The target is the ribonuclease P protein component from Flavobacteriales.

Target sequence: MKQTLGKAEKLKSRKLIAELFSAGKSVKAYPLVAVYLPLAEAEKNTLMGVSVAKKRIKKAVDRNQVKRRLREAFRLQKAALLEEDGPELAVMIIYLKGEIAPYSEVEKSMKKLLVKLQEAKKAI

Starting antibody Fv, with the heavy chain (HC) and light chain (LC) each numbered sequentially: VH: EVQLVQSGAEVKKPGSSVKVSCKASGYTFAFPFSHWVRQAPGQGLEWIGEIDTDDGDTKYNQKFKDRATLTVDKSTSTAYMELSSLRSEDTAVYYCARIKYYYDSEYIGVWGQGTLVTVSS VL: DIQMTQSPSSVSASVGDRVTITCKASQSIDDDLAWYQQKPGKSPKLLIYKGNNLESGVPSRFSDSGSGTDFTLTISSLQPEDFATYFCQQSYEETLTFGGGTKVEIK

Predicted structure:
């Protein structure tokens, strides 16, 4: 299984992101929340994005550091979600803390979050 | 749909305290911040504070920091706002509210029905 | 704190009129602004968030323009159900602040 996040795997469509936040469902493993929406059958890849609230972490460099940790943790752990039977998903992973968590905390929470996403994918 | 149902109207004497409850019902909240906002009769909206419903961390408007206490009971999905040392100026409708998240920004998306607190002797 | 200055405080208008409400932030808030509608005796209702994103069920006659410090809510053709008080709110910093409100009244 590839552990990369290519351009075709990144959630970038403004229309799809708007739909995700308006109609998506969520699962939580604090300090992370995932908002997700099933993609049409024509979609070949799960699409993933990350977010950190500007009001929670003011400096862009710090937000980018958190985003990198989220992407890395997802990239390294995504295999079980991607192999799960069901439709591909649009997923936005949101970081809820006002402090930069160590990678070990992000990794642990991502593991729990992805299990919940697998369960949610099965239920579709 | 998420709904926020608040406790009933209260009449209080100056110097006393009030505790307003806000029960969330429906689907589980994804975003864990609960807010409190008040509106005096014929006036605008004034933010009191927020609480992280997962860990209990709070942020307060400086105006209320010494008199307001926000708490949550996760087992009942209920948030509470207590305001002490009440004065007639505290007469207002008190709202609880929950966040709508979009991209990197938080907006109040769901409001409770409001609780009128009247402070009079 | 970021102060939100809203004008006018009230406007008298007729059905079909175009109504414009302005909101000015004391510092740049990028596009982190929301607009709320409040009818008498009711809690506020989200209309518009982060730029010109309409909340579900909000008619297209409502629009937002601006960024940075100066923002405008426009109701292109006022309807009877639009007579209400409107508030802007910044979500750029942790302390939330609201505009003072604009009451839209029947002329």
């Amino acid at each position: 299984m590839k552990q990369t996040l290519g351009k075709a795997e990144k959630l970038k469509s403004r229309k799809l992101i708007a739909e995700l936040f308006s109609a998506g469902k969520s699962v939580k493993a604090y300090p992370l929340v995932a908002v997700y929406l099933p993609l049409a059958e024509a979609e070949k890849n799960t699409l993933m994005g990350v977010s950190v609230a500007k009001k929670r972490i003011k400096k862009a460099v710090d937000r980018n550091q958190v985003k990198r940790r989220l992407r890395e943790a997802f990239r390294l752990q995504k295999a079980a979600l991607l192999e799960e039977d069901g439709p591909e998903l649009a997923v936005m992973i949101i970081y809820l803390k006002g402090e930069i968590a160590p990678y070990s905390e992000v990794e642990k929470s991502m593991k729990k979050l992805l299990v919940k996403l697998q369960e949610a994918k099965k239920a579709i | 749909e998420v709904q926020l149902v608040q406790s009933g109207a209260e009449v209080k004497k100056p110097g006393s305290s009030v505790k307003v409850s806000c029960k969330a019902s429906g689907y589980t909240f994804a975003f864990p911040f609960s807010h409190w906002v008040r509106q005096a009769p014929g006036q605008g909206l004034e933010w009191i504070g927020e609480i992280d419903t997962d860990d209990g961390d709070t942020k307060y408007n400086q105006k209320f920091k010494d008199r307001a206490t926000l708490t949550v009971d996760k087992s009942t999905s209920t948030a509470y706002m207590e305001l002490s040392s009440l004065r007639s100026e505290d007469t207002a409708v008190y709202y609880c509210a929950r966040i709508k998240y979009y991209y990197d920004s938080e907006y109040i998306g769901v409001w409770g029905q409001g609780t009128l607190v009247t402070v009079s002797s | 704190d970021i102060q939100m200055t809203q004008s006018p405080s009230s406007v008298s208008a007729s059905v079909g009129d175009r109504v414009t409400i302005t909101c000015k932030a004391s510092q740049s808030i990028d596009d982190d602004l929301a607009w709320y509608q409040q009818k008498p005796g009711k809690s506020p209702k989200l209309l518009i968030y982060k730029g010109n994103n309409l909340e579900s069920g909000v008619p297209s006659r409502f629009s937002d323009s601006g960024s940075g410090t100066d923002f405008t809510l426009t109701i292109s053709s006022l309807q009877p159900e639009d007579f209400a008080t409107y508030f802007c709110q910044q979500s750029y910093e942790e302390t939330l602040t609201f505009g003072g409100g604009t009451k839209v009244e029947i002329k």

All structures and outcomes are computational predictions, not laboratory measurements.

## Mutant 1: HC D104P

With HC D104P, in CDR-H3, predicted affinity falls sharply. The aspartate rests against target K54, and their backbones share a hydrogen bond, whereas proline only grazes target S51 and A53. The binder shifts, and although some new contacts form, HC Y101 loses its hold on target A53 and HC D55 its hydrogen bond to target Y30. Proline has no amide hydrogen and restricts the backbone, either of which could disrupt this pairing of main chains.

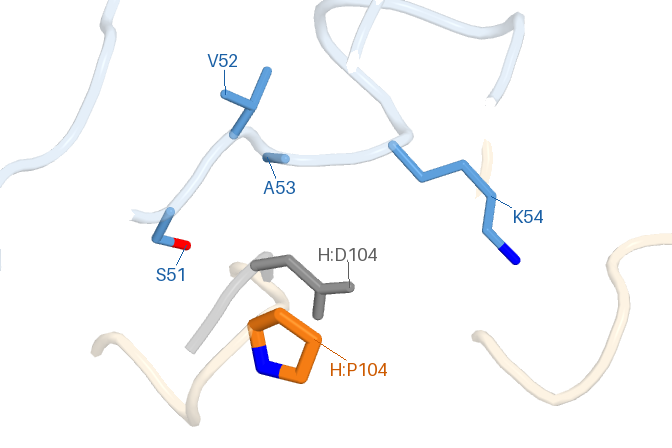
HC D104P beside target S51, V52, A53 and K54, with the old side chain in gray, the new one in orange and target residues in blue. Only one of the repeated predictions is pictured each time, with dashes for its possible hydrogen bonds; a bond that most other predictions lack is treated as absent in the text.

## Mutant 2: HC Y102F

HC Y102F raises predicted affinity. This CDR-H3 tyrosine lies against A18 and F21 of a target helix, and phenylalanine keeps the F21 contact. Elsewhere, HC F31 reaches target V33 and I94 and HC D52 meets target Y30, while HC E50 loses its salt bridge to target K55 and HC Y101 its packing against target S51. A ring without a hydroxyl may better suit the nonpolar helix face, though the rearrangements could also contribute. This mutant becomes the parent sequence.

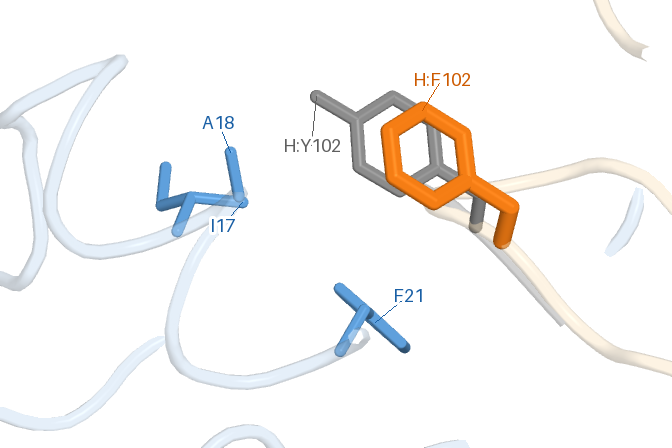
HC Y102F with target I17, A18 and F21.

## Mutant 3: HC I108L

The HC I108L mutant is more likely to bind, by the model. Neither isoleucine nor leucine keeps a steady contact with the target from this CDR-H3 position, so the contacts do not explain the gain. Moving the side-chain branch away from the backbone might affect how the loop sits. The replacement is carried forward.

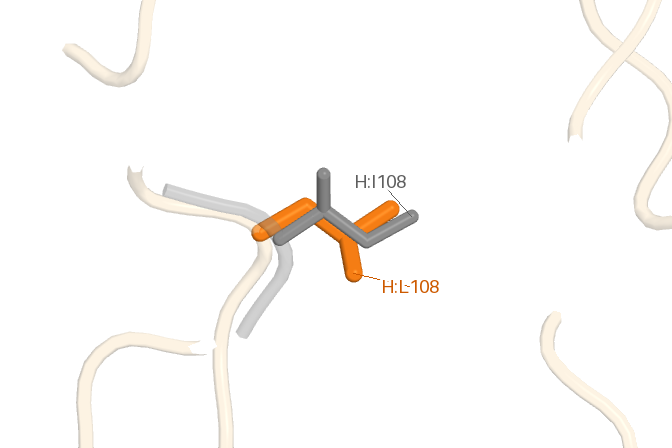
HC I108L, with no target residue near enough to be drawn.

## Mutant 4: LC E93D

LC E93D leaves predicted affinity about the same. In CDR-L3, glutamate and the shorter aspartate both only brush target K55 and K58. The charge is conserved, and side-chain length seems to matter little in so loose a contact. The parent sequence keeps glutamate.

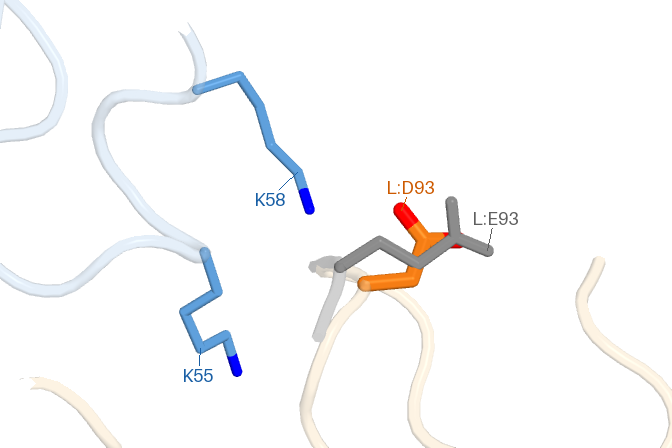
LC E93D near target K55 and K58.

## Mutant 5: HC D52N

Predicted affinity rises with HC D52N, in CDR-H2. Aspartate both hydrogen-bonds to target Y30 and packs against it, while asparagine retains just the hydrogen bond. HC A30 and HC F31 gain contacts with target strand residues V33 and V35, respectively, and HC E106 stops packing against target K55. A neutral amide may be easier to accommodate near the acidic HC D54 and D55, letting the neighboring CDR-H1 settle onto the target. HC N52 joins the parent sequence.

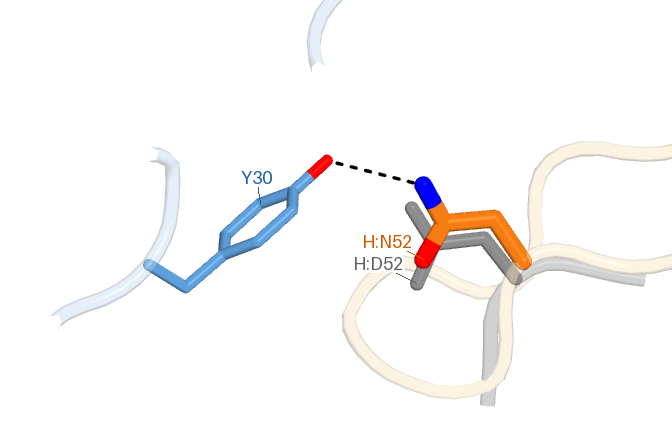
HC D52N beside target Y30.

## Mutant 6: HC P32S

By the model, HC P32S makes binding less likely. The CDR-H1 proline sits against target L96, but serine makes only glancing contact with target K28, Y30 and L96. The flanking HC F31 and F33 also lose L96. Proline probably supplies both a nonpolar surface and a loop shape that presents the two rings, which a small, flexible, polar residue does not reproduce. Proline stays.

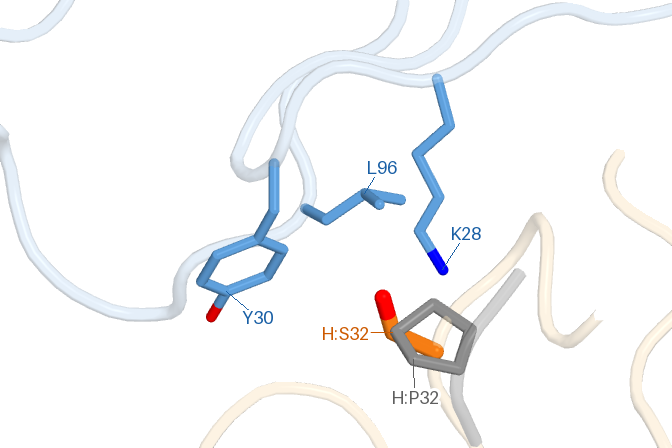
HC P32S with target K28, Y30 and L96.

## Mutant 7: LC E94T

The LC E94T mutant is about as likely to bind as the parent sequence, by the model. Glutamate and threonine alike only skim target K55, suggesting that the charge at this CDR-L3 position contributes little. A new backbone hydrogen bond from LC Y92 to target K58 brings no evident benefit, and the replacement is not kept.

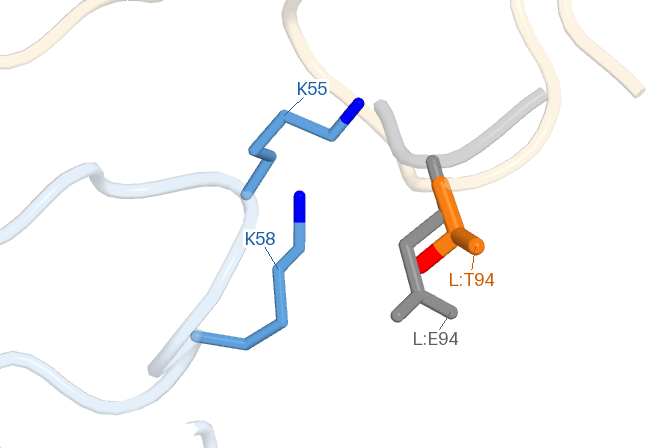
LC E94T near target K55 and K58.

## Mutant 8: HC F31V

HC F31V lowers predicted affinity. Phenylalanine in CDR-H1 spans a hydrophobic patch formed by target V33, V35, I94 and L96, of which valine reaches only L96. HC A30 also loses its contacts with target K28 and V33, and HC F33 comes away from target L96. Nonpolar character alone appears insufficient without the reach to cover the patch. The parent sequence is unchanged.

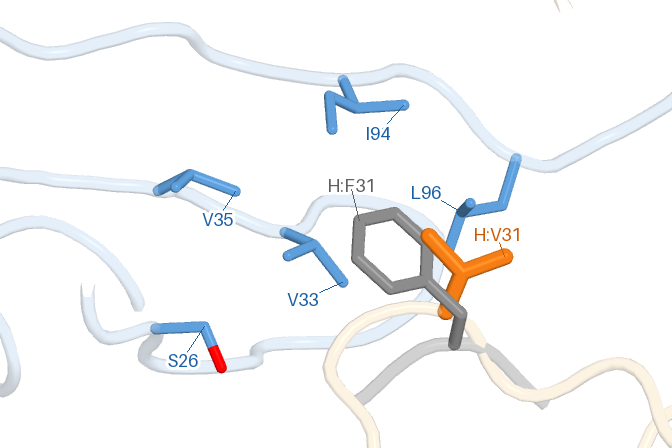
HC F31V with target S26, V33, V35, I94 and L96.

## Mutant 9: HC E50W

With HC E50W, the design is far less likely to bind, by the model. The CDR-H2 glutamate forms a salt bridge with target R56, whereas tryptophan lies against target K28 in a shifted pose. Hydrogen bonds from HC A30 to target K28 and from HC Y101 to target A53 disappear, as does the contact between HC F31 and target V35. Lost charge and added bulk may both contribute, and this mutant cannot separate them. Glutamate is retained.

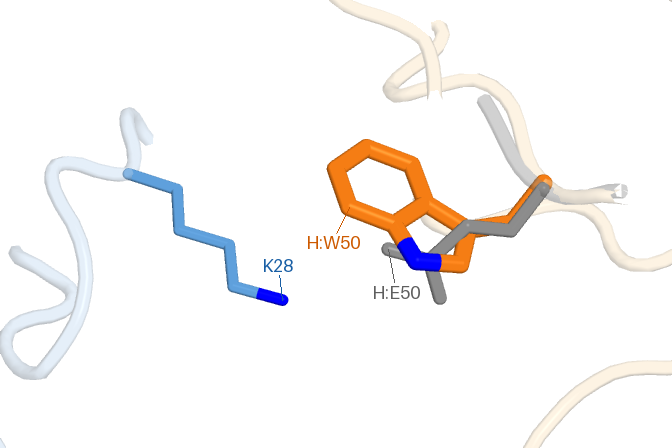
HC E50W beside target K28, with the old binder laid onto the new pose.

## Mutant 10: LC E93D

LC E93D, now made in a parent sequence carrying HC N52, again has little effect on predicted affinity. Glutamate lightly touches target K55, and aspartate lightly touches K55 and K58. Neither forms a steady salt bridge, consistent with a position at the rim of the interface. The replacement is not adopted.

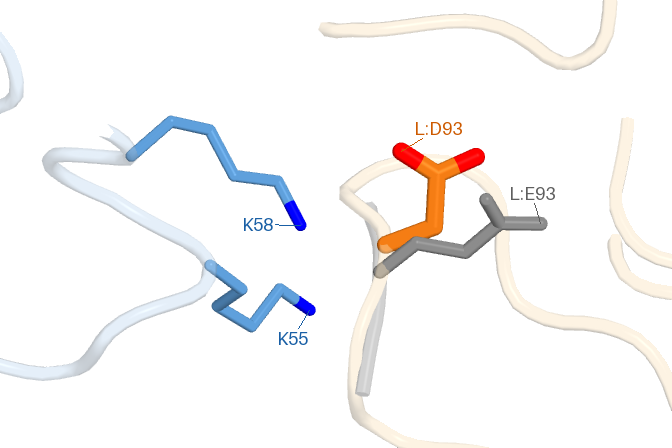
LC E93D with target K55 and K58.

## Mutant 11: LC Y92Q

Predicted affinity holds roughly level with LC Y92Q. Both side chains make only marginal contact with target K54 and K55, so the ring in CDR-L3 seems dispensable. HC E106 gains packing against target K55, while HC F31 loses target V35. The parent sequence keeps tyrosine.

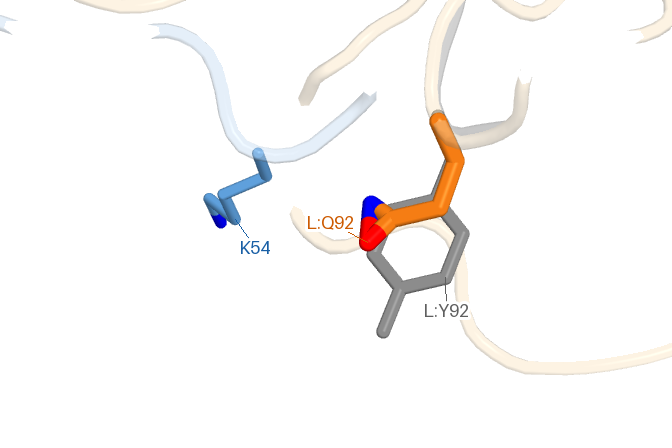
LC Y92Q near target K54.

## Mutant 12: HC Y101D

HC Y101D causes a large fall in predicted affinity. The CDR-H3 tyrosine packs against target F21 and I94 and hydrogen-bonds to target S51 and the backbone of A53. With aspartate, the model cannot place the binder reliably, so no new contacts can be assigned. A short, charged side chain presumably neither fills this largely nonpolar site nor reaches the same polar partners. The mutant is set aside.

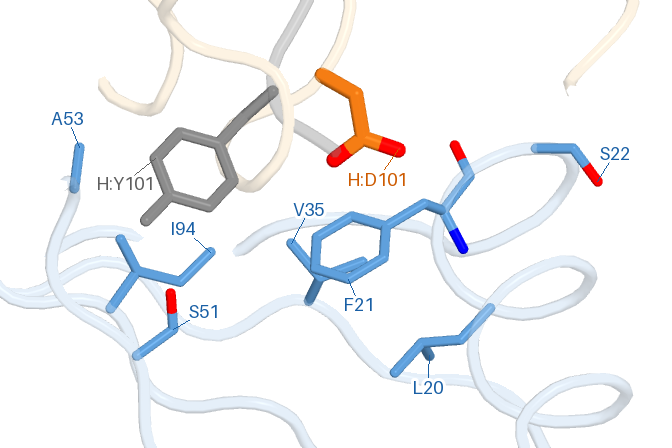
HC Y101D laid onto the earlier design's pose, among target residues including F21, S51, A53 and I94.

## Mutant 13: HC E106D

Predicted affinity falls steeply with HC E106D. Glutamate in CDR-H3 forms salt bridges with both target K55 and R56; aspartate keeps the R56 bridge but merely packs against K55. HC Y101 and F102 pick up other contacts, while HC A30 loses target K28 and V33 and HC F31 loses target V35. Since the charge is unchanged, the likely cause is reach: an acid shorter by one methylene may be unable to pair with both basic residues. Glutamate remains.

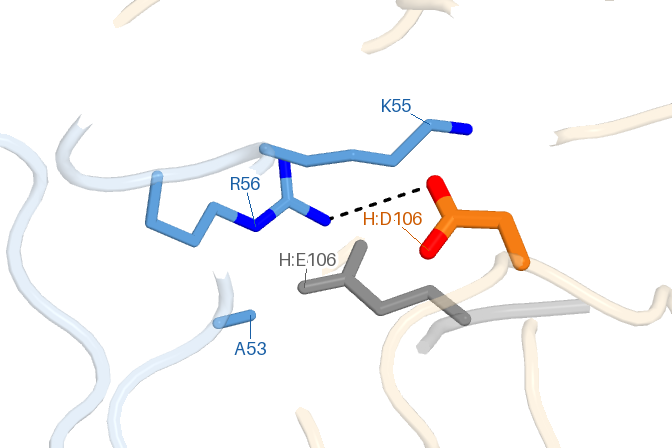
HC E106D with target A53, K55 and R56.

## Mutant 14: LC E94P

LC E94P makes binding neither clearly more nor less likely, by the model. Proline, like glutamate, only grazes target K55. HC K59 comes close to the like-charged target R56 without an apparent net cost. As with threonine, the tolerance suggests that little depends on this side chain. The parent sequence stands.

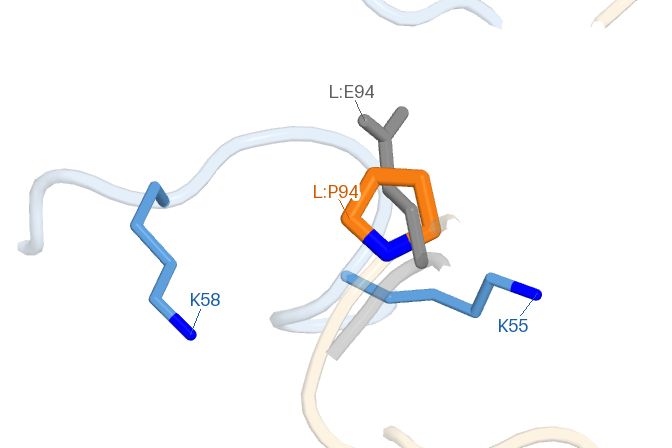
LC E94P near target K55 and K58.

## Mutant 15: LC Y92F

With LC Y92F, predicted affinity is essentially unchanged. Tyrosine brushes target K54 and K55, phenylalanine brushes K55 and K58, and HC E106 gains packing against target K55. Together with the glutamine mutant, this suggests that neither the hydroxyl nor the ring matters much here. The replacement is not carried forward.

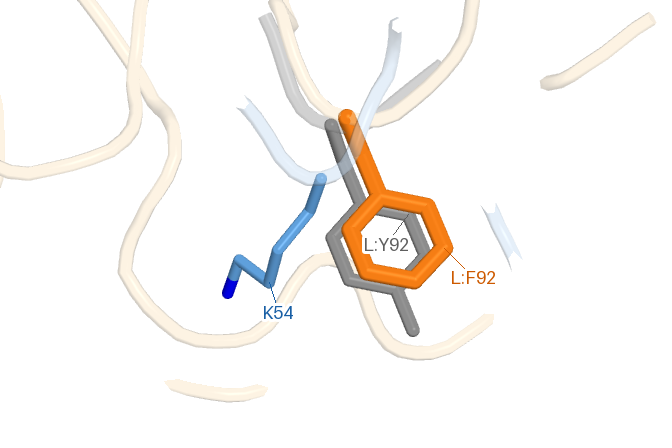
LC Y92F near target K54.

## Final design

The best design is HC Y102F+I108L+D52N, whose predicted affinity is far above that of the start and whose interface is modelled with confidence.

Final sequence: VH: EVQLVQSGAEVKKPGSSVKVSCKASGYTFAFPFSHWVRQAPGQGLEWIGEINTDDGDTKYNQKFKDRATLTVDKSTSTAYMELSSLRSEDTAVYYCARIKYFYDSEYLGVWGQGTLVTVSS VL: DIQMTQSPSSVSASVGDRVTITCKASQSIDDDLAWYQQKPGKSPKLLIYKGNNLESGVPSRFSDSGSGTDFTLTISSLQPEDFATYFCQQSYEETLTFGGGTKVEIK

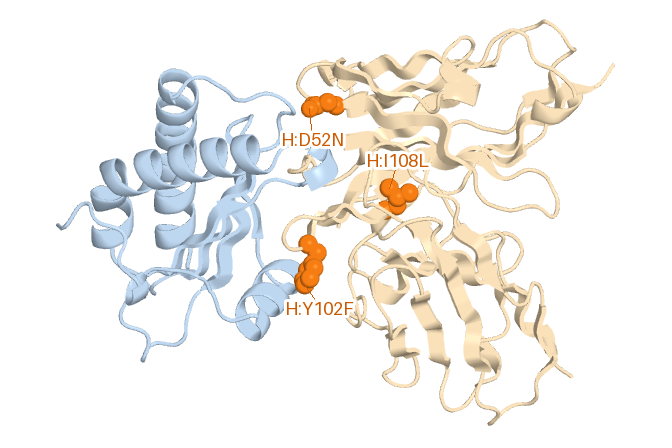
The whole final complex, with the target in pale blue, the binder in pale orange and the side chains that differ from the start as orange spheres.

## What the predictions favor

The predictions favor an interface carried mainly by the heavy chain, with rings covering the target's nonpolar surfaces. HC F31 spans target V33, V35, I94 and L96, supported by HC P32. HC Y101 combines packing against target F21 and I94 with hydrogen bonds to S51 and A53, and phenylalanine is preferred to tyrosine at HC 102, beside target A18 and F21.

The target's basic residues call for acids of suitable length: glutamate at HC 106 for K55 and R56, and at HC 50 for R56. HC D54 and LC D30 also pair with target K28 and K54, respectively, although neither is varied. Neutral asparagine is preferred to aspartate at HC 52, next to target Y30, and leucine to isoleucine at HC 108, for reasons the contacts do not reveal.

The predictions disfavor proline at HC 104, tryptophan at HC 50, aspartate at HC 101 or 106, valine at HC 31 and serine at HC 32. The replacements tried at LC 92 to 94 are tolerated but offer no predicted gain in affinity.